Q: How does a nanobody grip a site where small nonpolar patches lie among charged side chains of both signs?

A: It has to cover the patches while giving nearby charges suitable partners. The target here is a DUF4242 domain-containing protein. All structures and reported effects come from computational prediction rather than measurement.

Q: These are the sequences, each numbered sequentially rather than by an antibody scheme.

Target: MARFLIERHIPGIEKMGPAELKAVARKSNNVLAELGSTIRWEHSFILNGKTFCVYEAPDEELIREHARLSGFPCNSILPVAGLLDPSMGE

Starting nanobody: EVQLVESGGGLVQAGESLRLSCAASGSISDIFSIGWYRQPPGKQREGVAAIFLSRYPTYAESVKGRFAISKANAKNTVYLQMNSLRPEDTAVYYCKVDLVNDDYWGQGTQVTVSS

The predicted pose of the binder on its target:
């Protein structure tokens, strides 16, 4: 299992209301259910006109398959080498 | 039930343009997205462009800046303007309508870009 950061260009996403975001999340969850337990969506950061989505998956192909099934853009896929957080300096 | 009618494919030379259209009719409620996929020879079908929730156009990285998707609000018709075509854009292009519980595909239209 590896972690990936997926860049998706969705102009206007920062202006989506709760009902629209619910529809987007529901579509993603339906596709994840079709793909099975080896792919997991952690969360997404919403920026101006784009998202960075954090996924765990065995490889990039399953992330691309999720994008194909959902119709979401998959503008880049970046493997995450590690995490650094403040607790590590305690 | 949703019916999709695609048109606009053909043979063109590199650098030229084509416009595809897809008219969706029938029981059209709760559309999540409508847009275009393509299947290049010997490759998997891939997303090209879509309009989410009737308001949010999106593009695959490989076509961004060259293709433009638009919607005619009165007719549930989407257009794909394909400019600066390249041989690698050669594919069967499919219209897809994604509903809350189902999806529908057109029969596909061939786009061939010769060098």
């Amino acid at each position: 299992m590896a972690r990936f950061l997926i860049e998706r260009h969705i102009p206007g996403i920062e202006k989506m209301g709760p009902a629209e975001l619910k529809a987007v999340a529901r579509k993603s969850n339906n596709v994840l259910a079709e793909l099975g337990s080896t792919i997991r969506w952690e969360h997404s950061f919403i920026l101006n006109g784009k998202t960075f989505c954090v996924y765990e998956a065995p490889d990039e192909e399953l992330i691309r398959e999720h994008a194909r099934l959902s119709g979401f853009p998959c503008n880049s896929i970046l493997p995450v080498a590690g995490l650094l957080d403040p607790s590590m300096g305690e | 039930e949703v019916q999709l009618v695609e048109s606009g494919g053909g043979l063109v030379q590199a650098g030229e343009s084509l416009r595809l259209s897809c008219a969706a009719s029938g029981s059209i409620s709760d559309i999540f997205s409508i847009g275009w996929y393509r299947q290049p020879p010997g490759k998997q079908r891939e997303g090209v462009a879509a309009i989410f929730l009737s308001r949010y156009p999106t593009y695959a990285e490989s076509v961004k800046g060259r293709f433009a998707i638009s919607k005619a609000n009165a007719k549930n018709t989407v257009y794909l303007q394909m400019n600066s075509l390249r041989p690698e854009d050669t594919a069967v292009y499919y219209c897809k309508v994604d509903l809350v519980n189902d999806d529908y595909w057109g029969q596909g239209t061939q786009v061939t870009v010769s060098s």

What would you expect from Y56D with T58N, both in the nanobody's CDR2?

A: Probably much weaker binding. Tyr56 covers the target's Gly12, Met16 and Glu20 and hydrogen-bonds to Glu20, whereas Asp56 reaches only Pro11. Thr58 rests on the target's Ile10 and Pro73, but Asn58 only grazes that area. Lost nonpolar contact is a plausible cause.

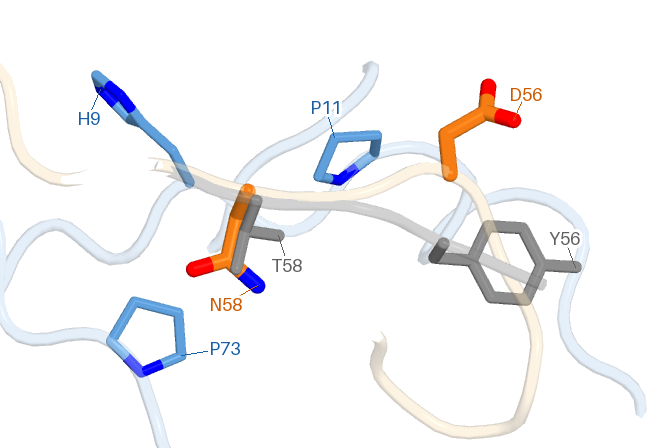
Y56D and T58N near target His9, Pro11 and Pro73, with the old binder overlaid on the new pose, old side chains gray, new ones orange and target residues blue. These views use one predicted model apiece and draw its polar contacts as dashes; the text counts only contacts that most of the models share.

Q: Rank F32W with Y56K against the working design, still the starting sequence.

A: The working design is predicted to bind far more strongly. Phe32, in CDR1, lies against the target's Ala23, Val24, Lys27 and Phe72. The variant has no reliable placement, so contacts cannot apportion blame.

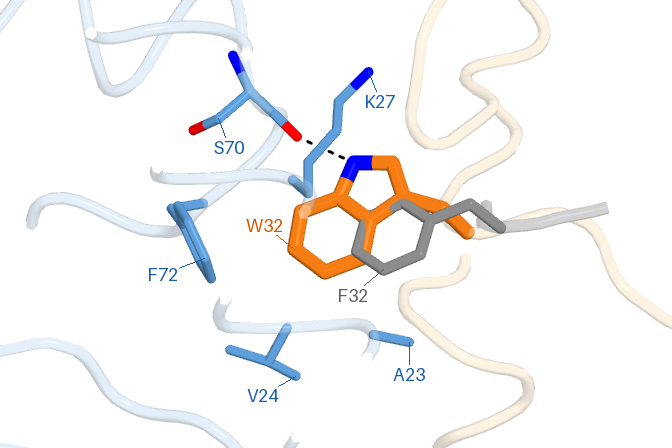
F32W beside target Ala23, Val24, Lys27 and Phe72.

Q: Explain what R55K with Y56S does.

A: It impairs predicted binding. Lys55 keeps the salt bridge that Arg55 makes to the target's Glu20. Ser56 hydrogen-bonds to the target's Pro11 backbone but gives up the tyrosine's broad coverage, the likelier source of the loss.

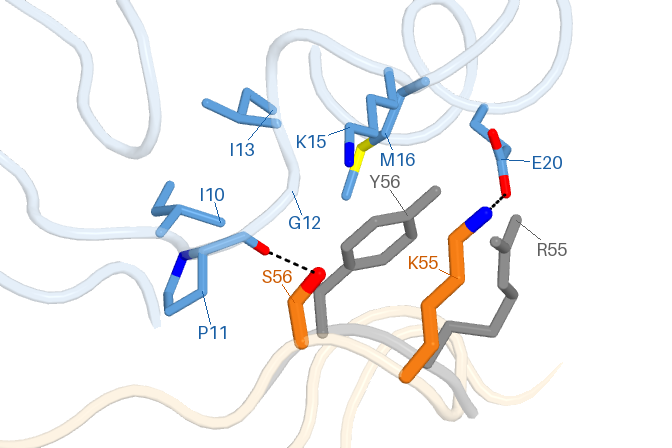
R55K and Y56S near target Pro11, Gly12, Met16 and Glu20.

Q: Does Y56S with T58N compromise binding?

A: Yes, severely, by prediction. Ser56 touches only the target's Pro11, and Asn58 keeps Pro73 but loses Ile10. Again, small polar groups seem poor substitutes for a ring and threonine's methyl.

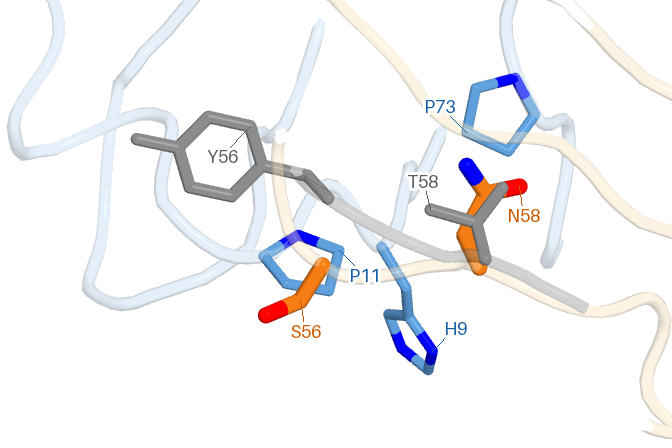
Y56S and T58N near target His9, Pro11 and Pro73, with the old binder overlaid on the new pose.

Q: What should F32W with Y59R do?

A: Probably weaken binding greatly. Trp32 keeps the phenylalanine's partners and adds a hydrogen bond to the target's Ser70 backbone. In CDR2, Arg59 loses Tyr59's backbone hydrogen bond to the target's Asn75. These modest changes don't explain so large a drop.

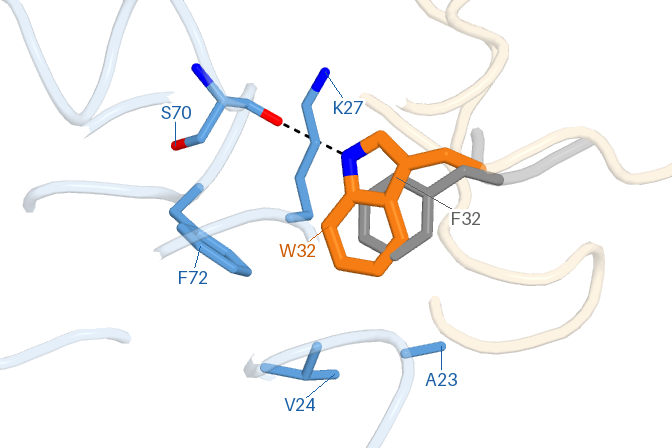
F32W among target Ala23, Val24, Lys27, Ser70 and Phe72.

Q: Which binds more strongly, the working design or a variant with R55K and V100L?

A: The variant appears stronger in the model, so both edits carry forward. Lys55 preserves the bridge to the target's Glu20. In CDR3, Val100 only brushes the target's Arg26 and Asn30, while Leu100 lies against Arg26 and Lys27 and hydrogen-bonds to Asn30 through its backbone. Leucine's longer reach may suit the nonpolar stems of those basic residues, though neither edit is tested alone.

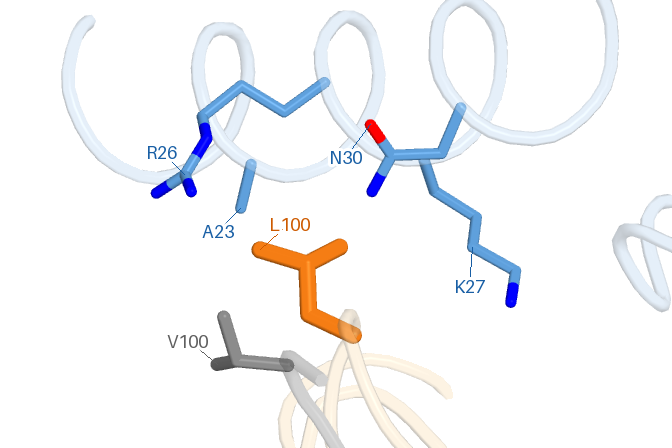
V100L beside target Arg26, Lys27 and Asn30.

Q: How do L53A and K55N affect binding?

A: They are predicted to impair it badly. Leu53 leans on the target's Glu20 and Lys55 pairs with its charge. No dependable pose emerges, but shortening one and neutralizing the other plausibly undermines that hold.

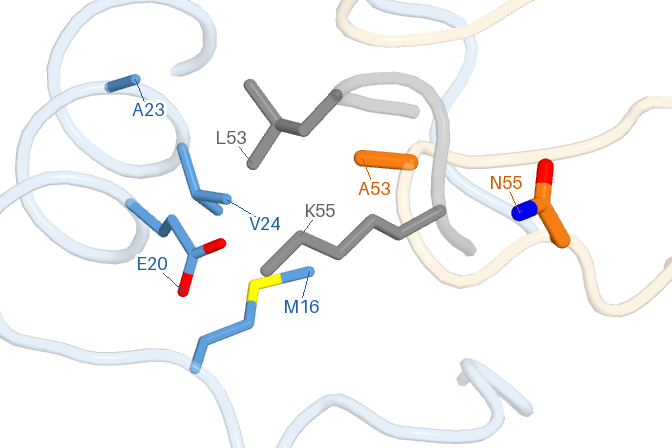
L53A and K55N near target Met16, Glu20, Ala23 and Val24.

Q: Tell me if F52I with K55P compromises binding.

A: Yes, predicted binding falls. Phe52, in CDR2, contacts the target's Gly71 and Phe72, and Ile52 keeps only Phe72. Pro55 has no lasting contact, so the bridge to the target's Glu20 disappears. That may be the cost, although proline could also constrain the loop.

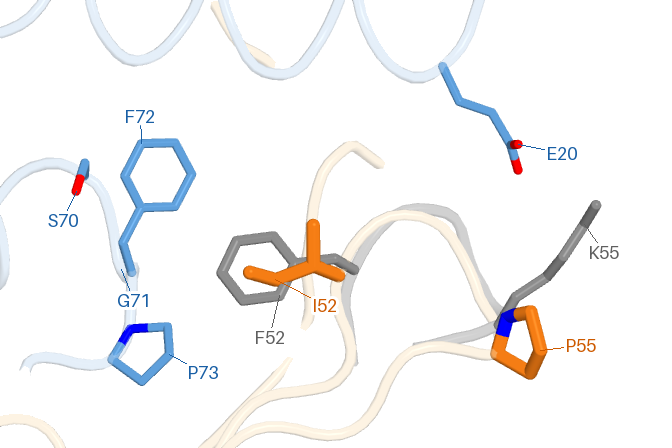
F52I and K55P near target Glu20, Gly71 and Phe72.

Q: What would you expect of F32Y with F52Q?

A: Probably far weaker binding. Both phenylalanines touch the target's Phe72, and both edits add polarity there. That could be unfavorable, but the model cannot place this variant reliably.

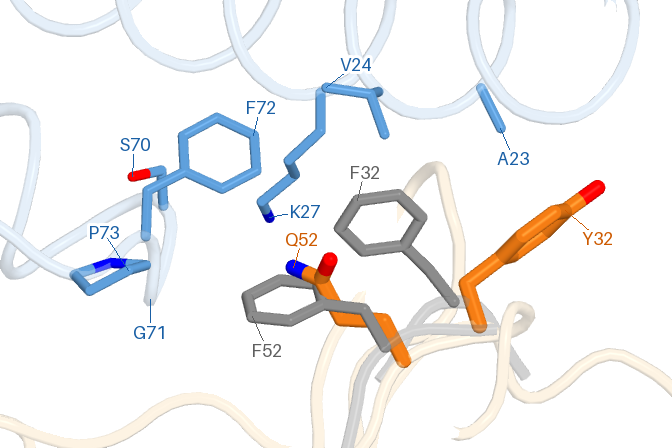
F32Y and F52Q near target Val24, Gly71 and Phe72, with the variant overlaid on the earlier design's pose.

Q: Rank F32M with D103K against the working design.

A: The working design is expected to bind much more strongly. Met32 keeps the target's Ala23 and Lys27 but loses Val24 and Phe72, suggesting that a flexible chain fills this patch less well than a ring. In CDR3, Lys103 gains a salt bridge to the target's Glu34 where Asp103 had no stable partner, without rescuing the variant.

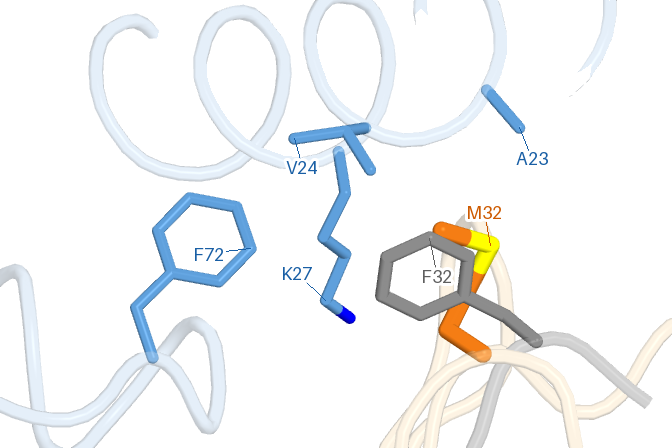
F32M beside target Ala23, Val24, Lys27 and Phe72.

Q: Explain the effect of F32W with T58M.

A: Predicted binding drops sharply. Trp32 again bonds to the target's Ser70 backbone but now loses Ala23, and Met58 loses the target's Ile10. The nanobody's framework Tyr37 also parts from the target's Arg68. The bulkier residues may disturb how the whole face seats.

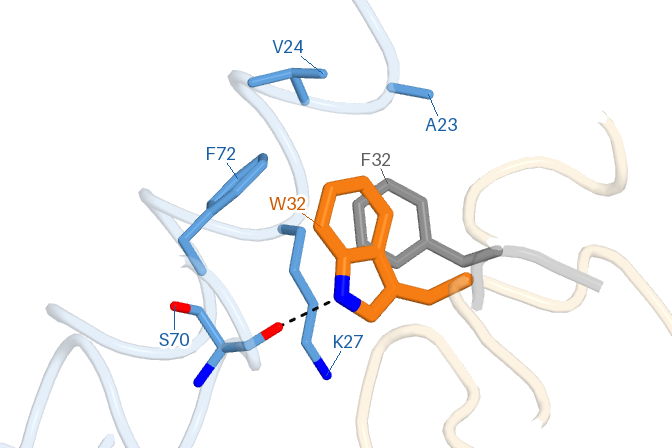
F32W near target Ala23, Val24, Lys27, Ser70 and Phe72.

Q: Is binding compromised by Y56D with L100I?

A: Yes, heavily, in the prediction. Asp56 again trades the target's Gly12, Met16 and Glu20 for Pro11, and its charge may be unwelcome near Glu20. Ile100 swaps the target's Lys27 for Ala23 while keeping Arg26 and Asn30, which looks the milder change.

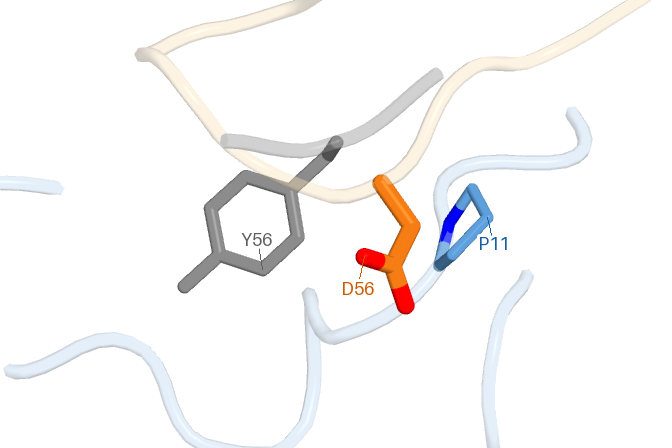
Y56D beside target Pro11, with the old binder overlaid on the new pose.

Q: What, if anything, should K55R with T58S do?

A: Probably little to predicted binding, and the working design stays. Arg55 bridges to the target's Glu20 as lysine does, so either positive residue seems to serve. Ser58 keeps the target's Pro73 and loses Ile10, so that loss need not be costly.

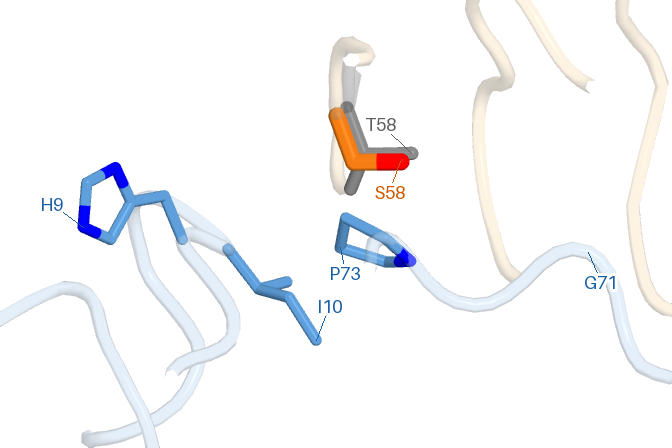
T58S near target Ile10 and Pro73.

Q: Which is stronger, the working design or a variant with F52Y and Y56F?

A: The working design, by a wide predicted margin. Position 52 gains a hydroxyl near the target's Gly71 and Phe72, while position 56 loses the one suited to bonding with Glu20. Either could matter, and without a trustworthy pose the contacts cannot say which.

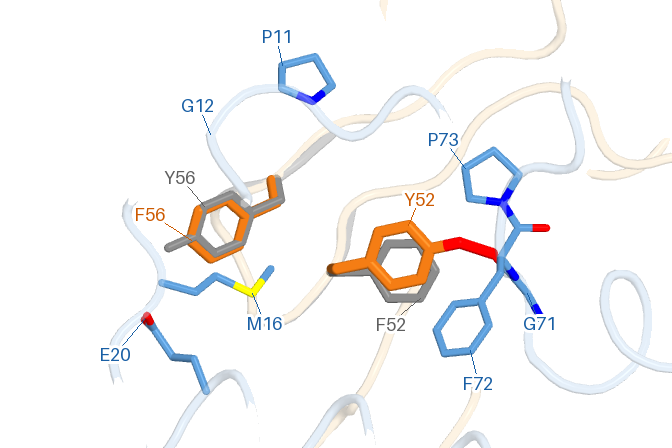
F52Y and Y56F near target Met16, Glu20, Gly71 and Phe72.

Q: What does F52R with L100Y do to binding?

A: It strongly impairs it in the model. A charge replaces the ring beside the target's Phe72, and a bulky ring replaces the leucine against Arg26 and Lys27. Poor fit is conceivable at both, but the pose is too uncertain to tell.

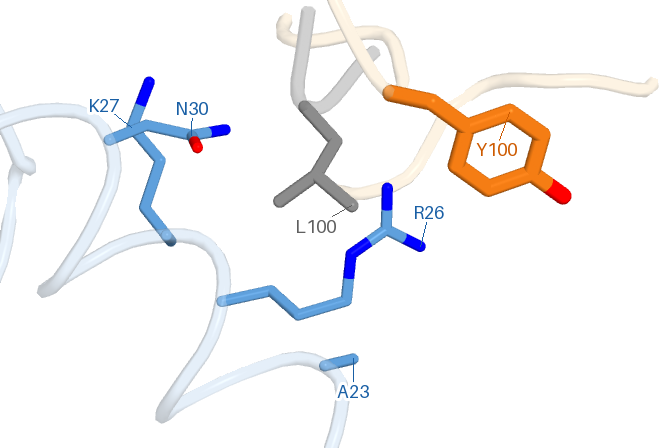
L100Y near target Arg26, Lys27 and Asn30, with the variant overlaid on the earlier design's pose.

Q: Tell me if F52L with N101D compromises binding.

A: It doesn't; predicted binding strengthens, and both edits are kept. Leu52 leaves the target's Gly71 and Phe72 for Ile10, a natural aliphatic partner. In CDR3, Asp101 retains Asn101's hydrogen bond to the target's Asn30, and its charge may suit that basic helix. The nanobody's Tyr59 and Leu100 also gain backbone hydrogen bonds to the target's Asn75 and Lys27, respectively. The credit cannot be split between the edits.

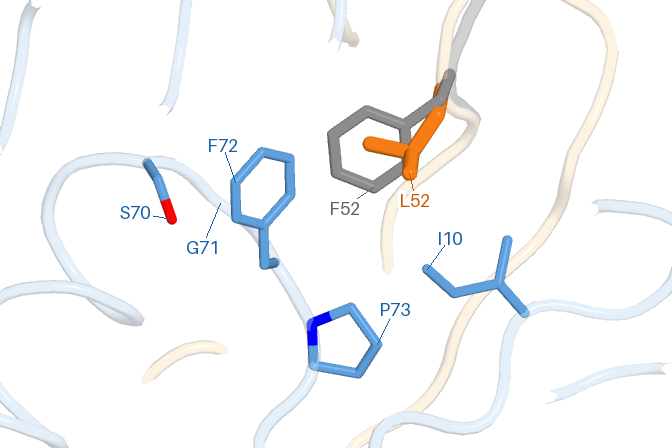
F52L near target Ile10, Gly71 and Phe72.

Q: Which design is best overall?

A: That one, carrying F52L, R55K, V100L and N101D. It is predicted to bind far better than the start, with a confidently modelled interface.

Final nanobody: EVQLVESGGGLVQAGESLRLSCAASGSISDIFSIGWYRQPPGKQREGVAAILLSKYPTYAESVKGRFAISKANAKNTVYLQMNSLRPEDTAVYYCKVDLLDDDYWGQGTQVTVSS

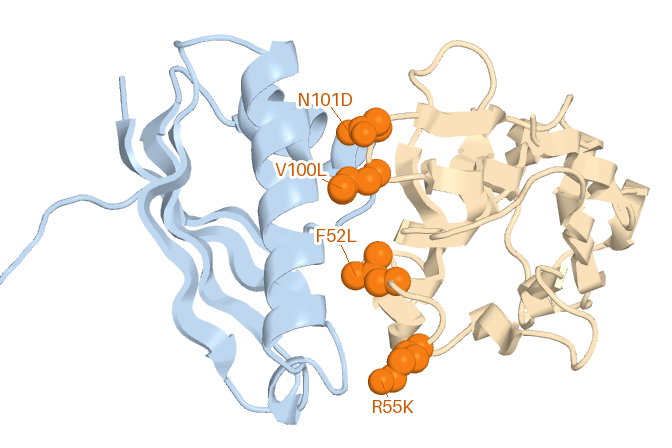
The final complex, with the target pale blue, the binder pale orange and side chains that differ from the start as orange spheres.

Q: What does this target want from a binder?

A: The predictions favor Phe32 against the target's Ala23, Val24, Lys27 and Phe72, and Tyr56 spanning Gly12, Met16 and Glu20. Every variant replacing either fares worse, though always alongside another edit. The target's Glu20 is also best served by Leu53 and a lysine or arginine at binder position 55.

They favor leucine at binder position 52 toward the target's Ile10, a small threonine or serine at 58 over Pro73, and leucine at 100 along Arg26 and Lys27, with Asp101 bonding to Asn30. The nanobody's unedited Asp98 pairs with the target's Lys27, while its Tyr37 and Gln44 hold Arg68.

They argue against polar or charged replacements at binder position 52, small polar residues at 56, extra bulk at 32 and removing the positive charge at 55. A new hydrogen bond or salt bridge is no assurance of better predicted binding, especially when nonpolar contact is given up with it.